Interviewer: The target is a response regulator receiver domain-containing protein from Alphaproteobacteria: MTDQPLITIVDDDAGIRSSLDGLVRSLGYRVALFDSAEGFLESQAASECDCVVSDVQMPGGMTGIELISALKATGRTVPIILISAFTGQDARAEAQKAGAYCALRKPFDGEDLVTCIERALTD

The starting binder is this nanobody: EVQLVESGGGLVQPGRSLTLSCAASGFIDSFFFIGWYRQAPGKQRELVAAIVRGKPIYADSVKGRFTISRDNAKNSIYLQMNSLRPEDTALYYCAAILKSDLAPAYWGQGTQVTVSS

Predicted structure:
Amino acid sequence: MTDQPLITIVDDDAGIRSSLDGLVRSLGYRVALFDSAEGFLESQAASECDCVVSDVQMPGGMTGIELISALKATGRTVPIILISAFTGQDARAEAQKAGAYCALRKPFDGEDLVTCIERALTD
Amino acid sequence: EVQLVESGGGLVQPGRSLTLSCAASGFIDSFFFIGWYRQAPGKQRELVAAIVRGKPIYADSVKGRFTISRDNAKNSIYLQMNSLRPEDTALYYCAAILKSDLAPAYWGQGTQVTVSS
């Protein structure tokens, strides 16, 4: 009995959610989609997922960096990949300081996201 | 620096209610996240309810039954637990994360809630 990894995607942009959904499913993984960090934290996926891909800035709500802290509070070591529209190098450094497994700057190469996810699942 | 003290746990029958309290030693406004986690024997710690940037969130398993609130004058948060079920049996922890420091959460000692007939 083997369950495929569950990848959670948290992004308030419907187009980005749809694109990432297709990409991640093409790798053979299960996907759960959320338009907010709060919706994700309220769901069963927060206790069941194997990896999280989250945008950093989600207007009106919790940021992806804050989501890292809230997930660490559960005691789980779920790898979190942050996607940022931030310009400059500060966003990447801040994401890694907060504990992100990977940080990708928008626009990013889909191959880079795949590499991050696959490494996160085997480490 | 931050101390959180829970109270209000106990043994209750299924279907009954219980209110948990968490008193914070610092100003409650200094937290972007303050709320409740629980851990049942043999299970991972899970979020129950929290106030995030002033807005309540609830785990799906407790929505409609539990209500989180806060009293800034008393530097406290409360968890009103209605319609309790045996699966709500757990050690309940208060936790807070500072706005200025997103490092590890501060934790209380936990208060036991046991729901059984």
């Amino acid at each position: 009995m083997t369950d495929q990894p569950l990848i959670t995607i948290v992004d308030d942009d419907a187009g980005i959610r749809s694109s990432l959904d297709g990409l991640v499913r093409s790798l053979g993984y299960r996907v759960a989609l959320f338009d907010s960090a709060e919706g994700f934290l309220e769901s069963q996926a927060a206790s069941e997922c194997d990896c999280v891909v989250s945008d950093v800035q989600m207007p009106g709500g919790m940021t992806g960096i804050e989501l890292i802290s809230a997930l660490k509070a559960t005691g789980r070591t779920v790898p979190i990949i942050l996607i940022s529209a931030f310009t400059g190098q500060d966003a990447r450094a801040e994401a890694q300081k907060a504990g992100a497994y990977c940080a990708l700057r928008k626009p990013f190469d889909g191959e880079d996201l795949v590499t991050c996810i696959e490494r996160a699942l085997t480490d | 620096e931050v101390q959180l003290v829970e109270s209000g746990g106990g043994l209750v029958q299924p279907g009954r209610s219980l209110t948990l309290s968490c008193a914070a030693s610092g100003f409650i406004d200094s937290f972007f996240f303050i709320g409740w986690y629980r851990q049942a024997p043999g299970k991972q710690r899970e979020l129950v309810a929290a106030i995030v940037r002033g807005k309540p969130i609830y785990a799906d398993s407790v929505k409609g039954r539990f209500t989180i609130s806060r009293d800034n004058a008393k530097n406290s948060i409360y968890l009103q637990m209605n319609s309790l079920r045996p699966e709500d049996t757990a050690l309940y922890y208060c936790a807070a994360i500072l706005k200025s420091d997103l490092a590890p959460a501060y934790w209380g000692q936990g208060t036991q809630v046991t729901v059984s007939s």

Where do they meet?

Designer: Mostly on two helical stretches of the target, one bearing E38, L41 and E42, the other running from I65 to T74, with loop residues such as M62 and R76 alongside. The nanobody uses its framework as well as all three CDR loops. Numbering is sequential along each chain and follows no antibody scheme. Structures and outcomes alike are computed, so every verdict rests on a predicted interface rather than a measurement.

Interviewer: What does the replacement I97V, in CDR3, do?

Designer: Predicted binding is greatly reduced. The binder's I97 rests against target S69, and with valine the model finds no reliable placement for the nanobody. Valine is only one carbon smaller, which suggests that reach matters here.

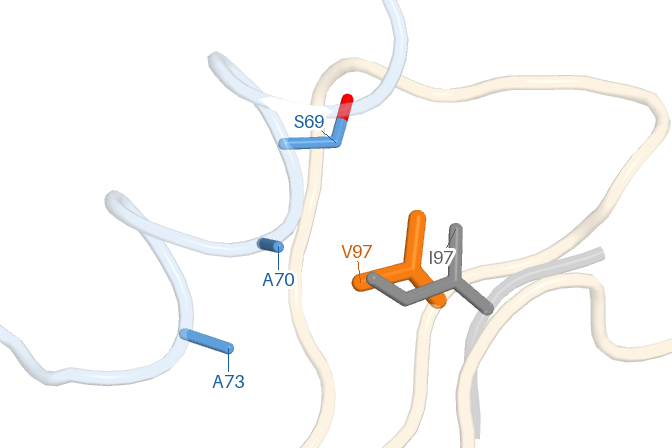
I97V beside target S69, A70 and A73, with the old side chain gray, the new one orange and target residues blue. These views use one predicted model apiece and draw its polar contacts as dashes; the discussion ignores those that don't recur across predictions.

Interviewer: And I97T, at the same position?

Designer: This candidate is expected to be a much weaker binder. Threonine could in principle hydrogen-bond to target S69, but no dependable complex emerges. Like valine, it is shorter than isoleucine, and it gives up nonpolar surface too.

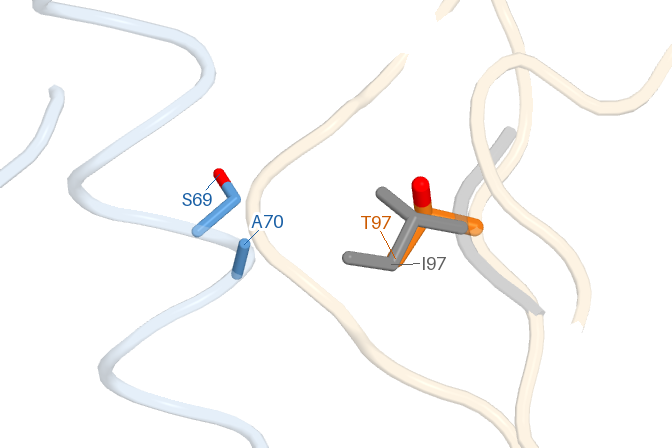
I97T laid onto the earlier design's pose, with target S69 and A70.

Interviewer: What about F32L, in CDR1?

Designer: Predicted binding is reduced. The binder's F32 lies against target E66, whereas the leucine version's position is uncertain. Leucine is still hydrophobic, so the size or flat face of the ring may be what counts.

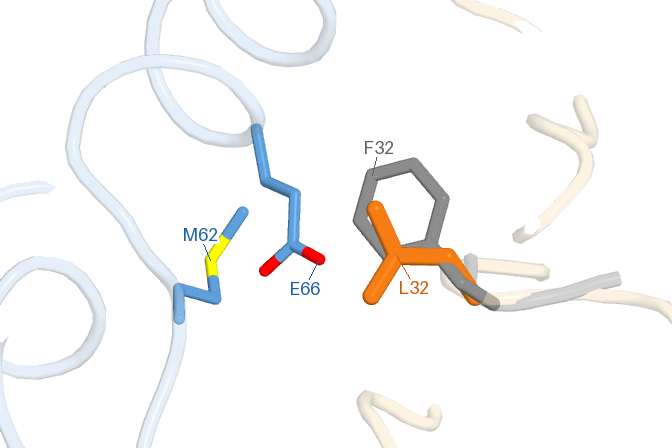
F32L with target M62 and E66.

Interviewer: How does R53E, in CDR2, fare?

Designer: It sharply reduces predicted binding. The binder's R53 forms a salt bridge with target E66. Glutamate would put one negative charge near another, a plausible reason why no convincing complex appears.

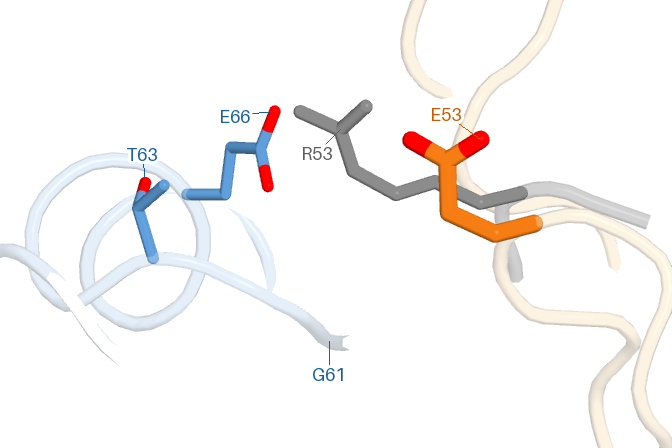
R53E with target G61, T63 and E66.

Interviewer: And R53S?

Designer: A far weaker binder is expected, so the starting design remains the incumbent. Serine avoids charge repulsion but is probably too short to replace arginine's contact with target E66. The modelled arrangement is too uncertain to confirm that.

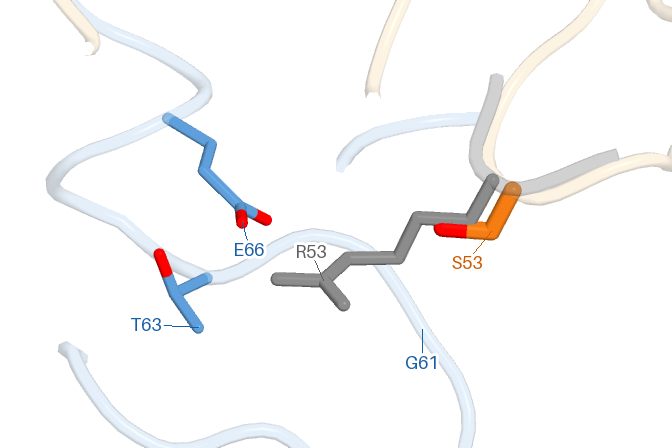
R53S near target G61, T63 and E66.

Interviewer: What happens with A105I, in CDR3?

Designer: Predicted binding is improved, and this candidate becomes the incumbent. Alanine only grazes target A73, while isoleucine packs against both K72 and A73, apparently filling spare room beside lysine's hydrocarbon stem and alanine's methyl group. Elsewhere, binder F32 gains contact with target M62, and binder R53 gains a hydrogen bond to the backbone of target G61.

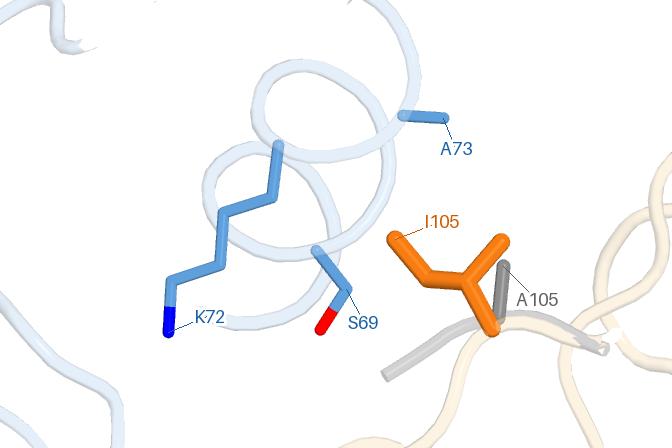
A105I with target S69, K72 and A73.

Interviewer: With I105 in place, what does I97Q do?

Designer: Predicted binding is heavily reduced. Isoleucine's contact with target S69 gives way to an ill-defined complex. Glutamine has plenty of length, so reach alone cannot be the requirement. Taken with valine and threonine, it points to a need for isoleucine's particular nonpolar shape.

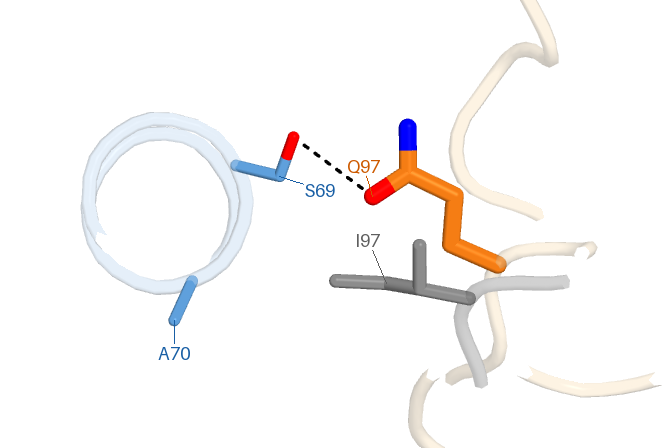
I97Q with target S69 and A70.

Interviewer: How about F32K?

Designer: That is expected to give a much weaker binder. The incumbent's ring lies against target M62 and E66. Lysine might seem a natural partner for the glutamate, yet it yields no trustworthy pose. Broad packing seems more useful here than an opposite charge.

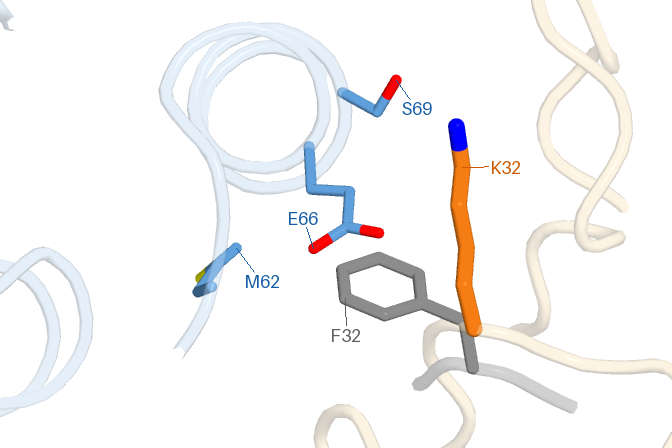
F32K with target M62, E66 and S69.

Interviewer: What does R53N give?

Designer: Predicted binding is essentially unchanged, and the incumbent keeps its arginine. Asparagine merely brushes target E66, losing both the salt bridge and the hydrogen bond to target G61. The contacts don't explain why that costs so little, but a positive charge appears dispensable in this background.

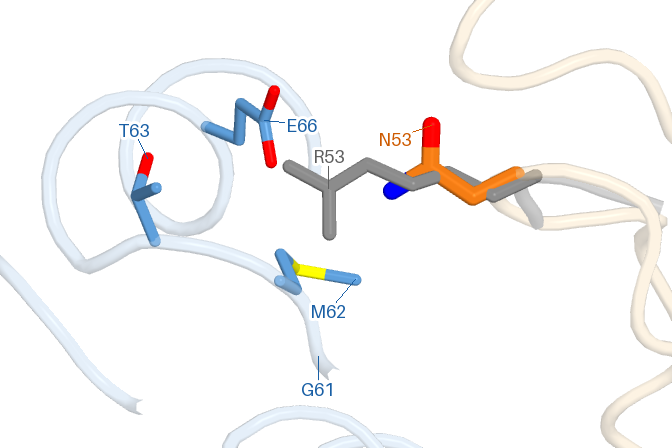
R53N with target G61, M62, T63 and E66.

Interviewer: And I105H, back in CDR3?

Designer: It reduces predicted binding by a wide margin. Isoleucine fits against target K72 and A73, while histidine leaves the nanobody without a settled position. A rigid, polar ring probably suits that small nonpolar patch poorly.

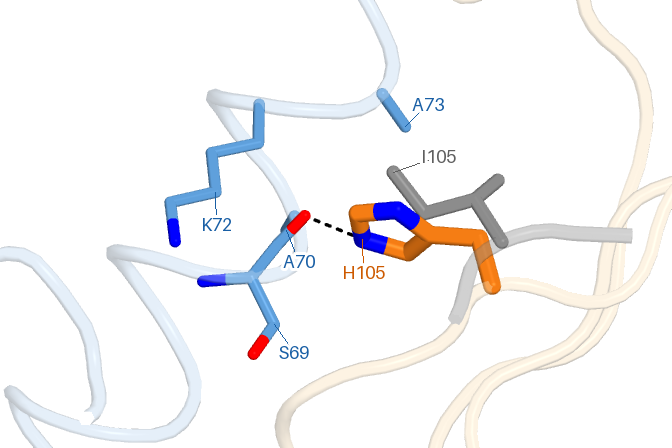
I105H with target S69, A70, K72 and A73.

Interviewer: What is the effect of I57M, in CDR2?

Designer: The candidate is expected to be a weaker binder. Methionine touches the same target residues as isoleucine, E38, L41 and E42, so the contacts alone don't account for it. One possibility is that a flexible chain is harder to hold in place than a compact, branched one.

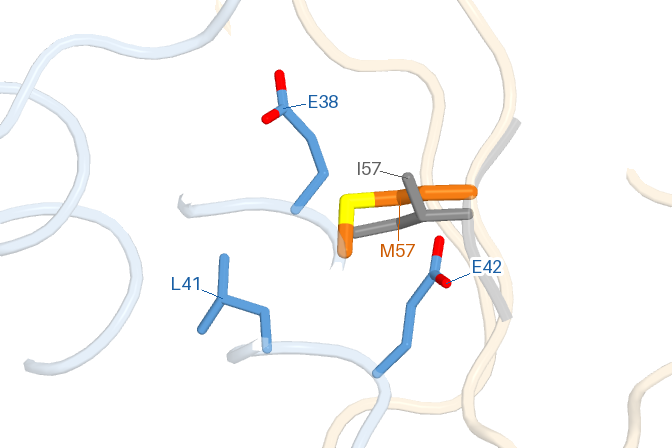
I57M with target E38, L41 and E42.

Interviewer: And I57H?

Designer: Predicted binding is greatly reduced, with no credible docking to inspect. Isoleucine covers target L41 and the flanking E38 and E42. Although those neighbours are acidic, the spot may favor a nonpolar partner for the leucine over a polar ring.

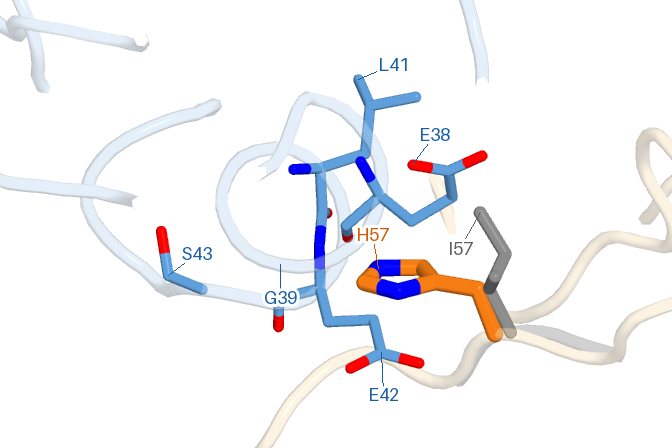
I57H laid onto the earlier design's pose, with target E38, G39, L41, E42 and S43.

Interviewer: How does R53H compare with the incumbent?

Designer: It is expected to be a stronger binder and is carried forward, making the incumbent R53H/A105I. Histidine trades arginine's salt bridge for a hydrogen bond to the same target E66, and gives up the bond to target G61. Meanwhile, packing on target T74 passes from binder Y37 to R45. A compact ring may engage the glutamate with less loss of freedom than a long arginine.

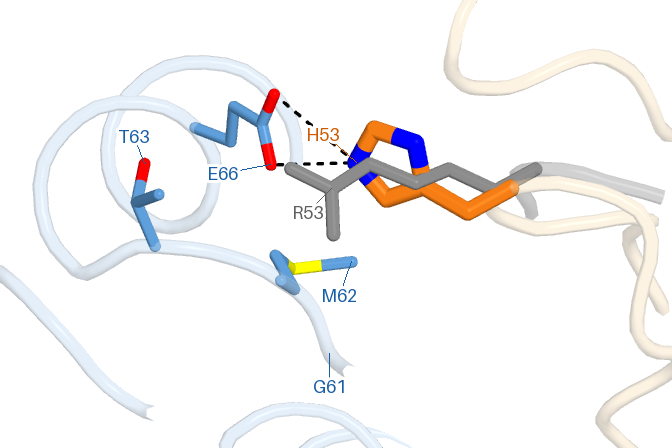
R53H with target G61, M62, T63 and E66.

Interviewer: What about F33L, in CDR1?

Designer: Predicted binding is improved, so the incumbent is now F33L/R53H/A105I. Phenylalanine presses on target A70, whereas leucine hardly reaches it. Less contact is no obvious explanation for a gain, though the smaller side chain might let the surrounding interface settle more comfortably.

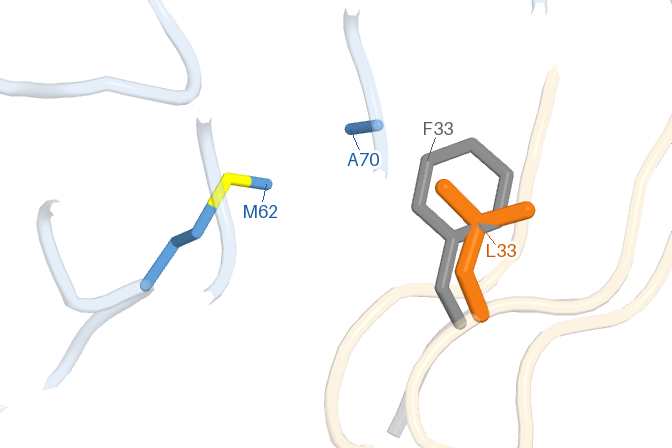
F33L with target M62 and A70.

Interviewer: And L33R, from there?

Designer: A much weaker binder is expected. Leucine's light touch on target A70 is replaced by a complex the model cannot place with confidence. There may be little room for a long, charged side chain, even at a position that makes so little contact.

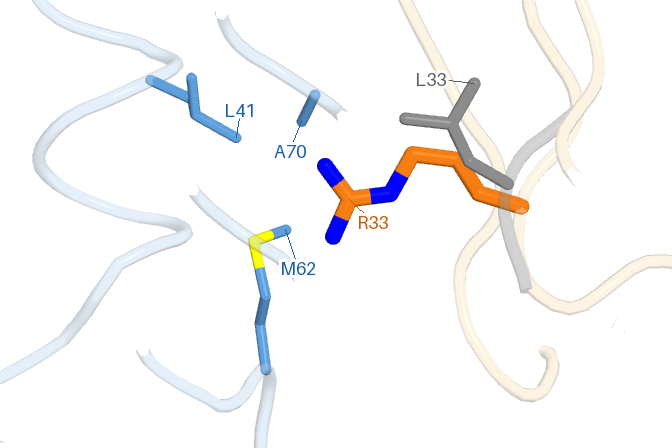
L33R laid onto the earlier design's pose, with target L41, M62 and A70.

Interviewer: What does L98E, in CDR3, do?

Designer: It leaves predicted binding about the same and is not kept. Neither leucine nor glutamate makes lasting contact with the target, which probably explains the tolerance. Binder L102 does lose its packing on target E66 and its backbone hydrogen bond to target S69, at no evident cost.

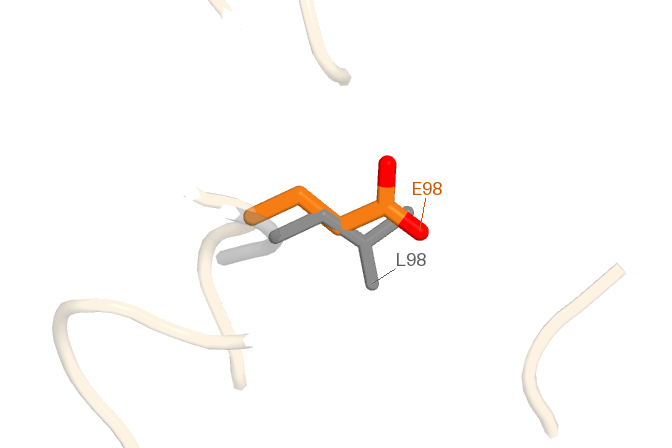
L98E, with no target residue close enough to be drawn.

Interviewer: What does F32K do in the present incumbent?

Designer: Predicted binding is again sharply reduced. Phenylalanine still lies against target M62 and E66, and lysine again leaves the pose unresolved. The replacements at binder positions 33 and 53 do not seem to relax the preference for the ring.

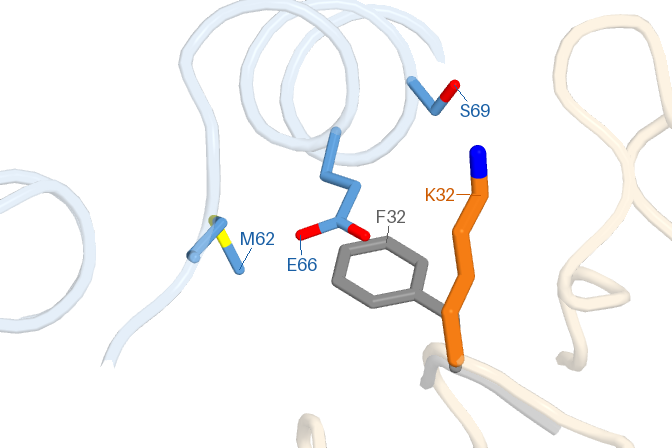
F32K near target M62, E66 and S69.

Interviewer: And I57Y, in CDR2?

Designer: This is expected to be a far weaker binder. Tyrosine keeps contact with target L41 but loses E38 and E42, and the nanobody shifts, perhaps to accommodate the larger ring. Binder F32 picks up target A70, binder H53 meets target G61, and binder Y37 hydrogen-bonds to the backbone of target A73. In exchange, framework residues Q44, R45 and L47 lose their respective contacts with target R76, A73 and L41.

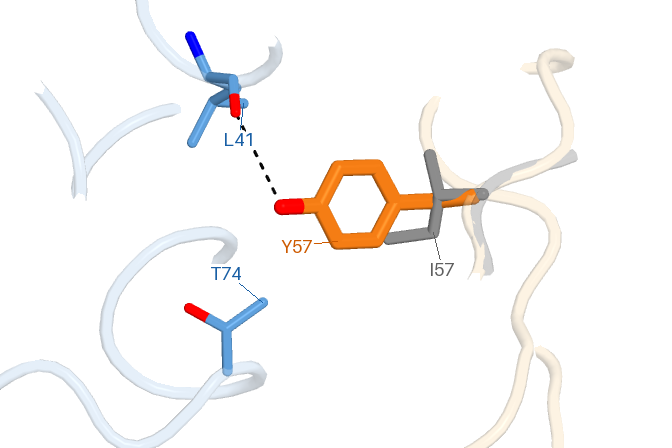
I57Y with target L41 and T74, the old binder laid onto the new pose.

Interviewer: Which candidate is best overall?

Designer: F33L/R53H/A105I, which has a confidently modelled interface and is expected to be a much stronger binder than the start. Its sequence is: EVQLVESGGGLVQPGRSLTLSCAASGFIDSFFLIGWYRQAPGKQRELVAAIVHGKPIYADSVKGRFTISRDNAKNSIYLQMNSLRPEDTALYYCAAILKSDLAPIYWGQGTQVTVSS

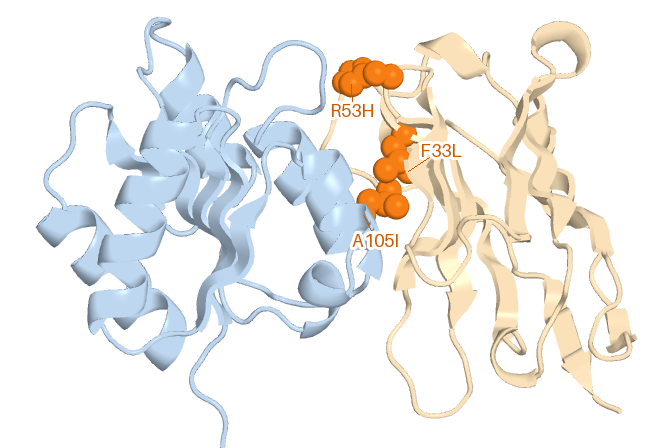
The whole final complex, target pale blue and binder pale orange, with the side chains of F33L/R53H/A105I as orange spheres.

Interviewer: What does this target want from a binder?

Designer: The predictions favor closely fitted nonpolar side chains: isoleucine at binder position 57 against target E38, L41 and E42, at 97 against target S69, and at 105 against target K72 and A73, plus phenylalanine at 32 across target M62 and E66. At binder position 53, histidine hydrogen-bonding to target E66 does best, with arginine and asparagine behind it. At 33, leucine is preferred to phenylalanine.

Other modelled contacts surround these, though no replacement tests them. Binder Y58, D60 and K63 engage target E42, binder L47 meets target L41, and binder Y37, R45 and W107 gather around target A73.

The predictions argue against shortening I97 or making it polar, swapping the F32 ring for leucine or lysine, and putting methionine or a ring at 57. They also disfavor histidine at 105, arginine at 33, and glutamate or serine at 53. Despite the site's acidic residues, they reward fit more consistently than positive charge.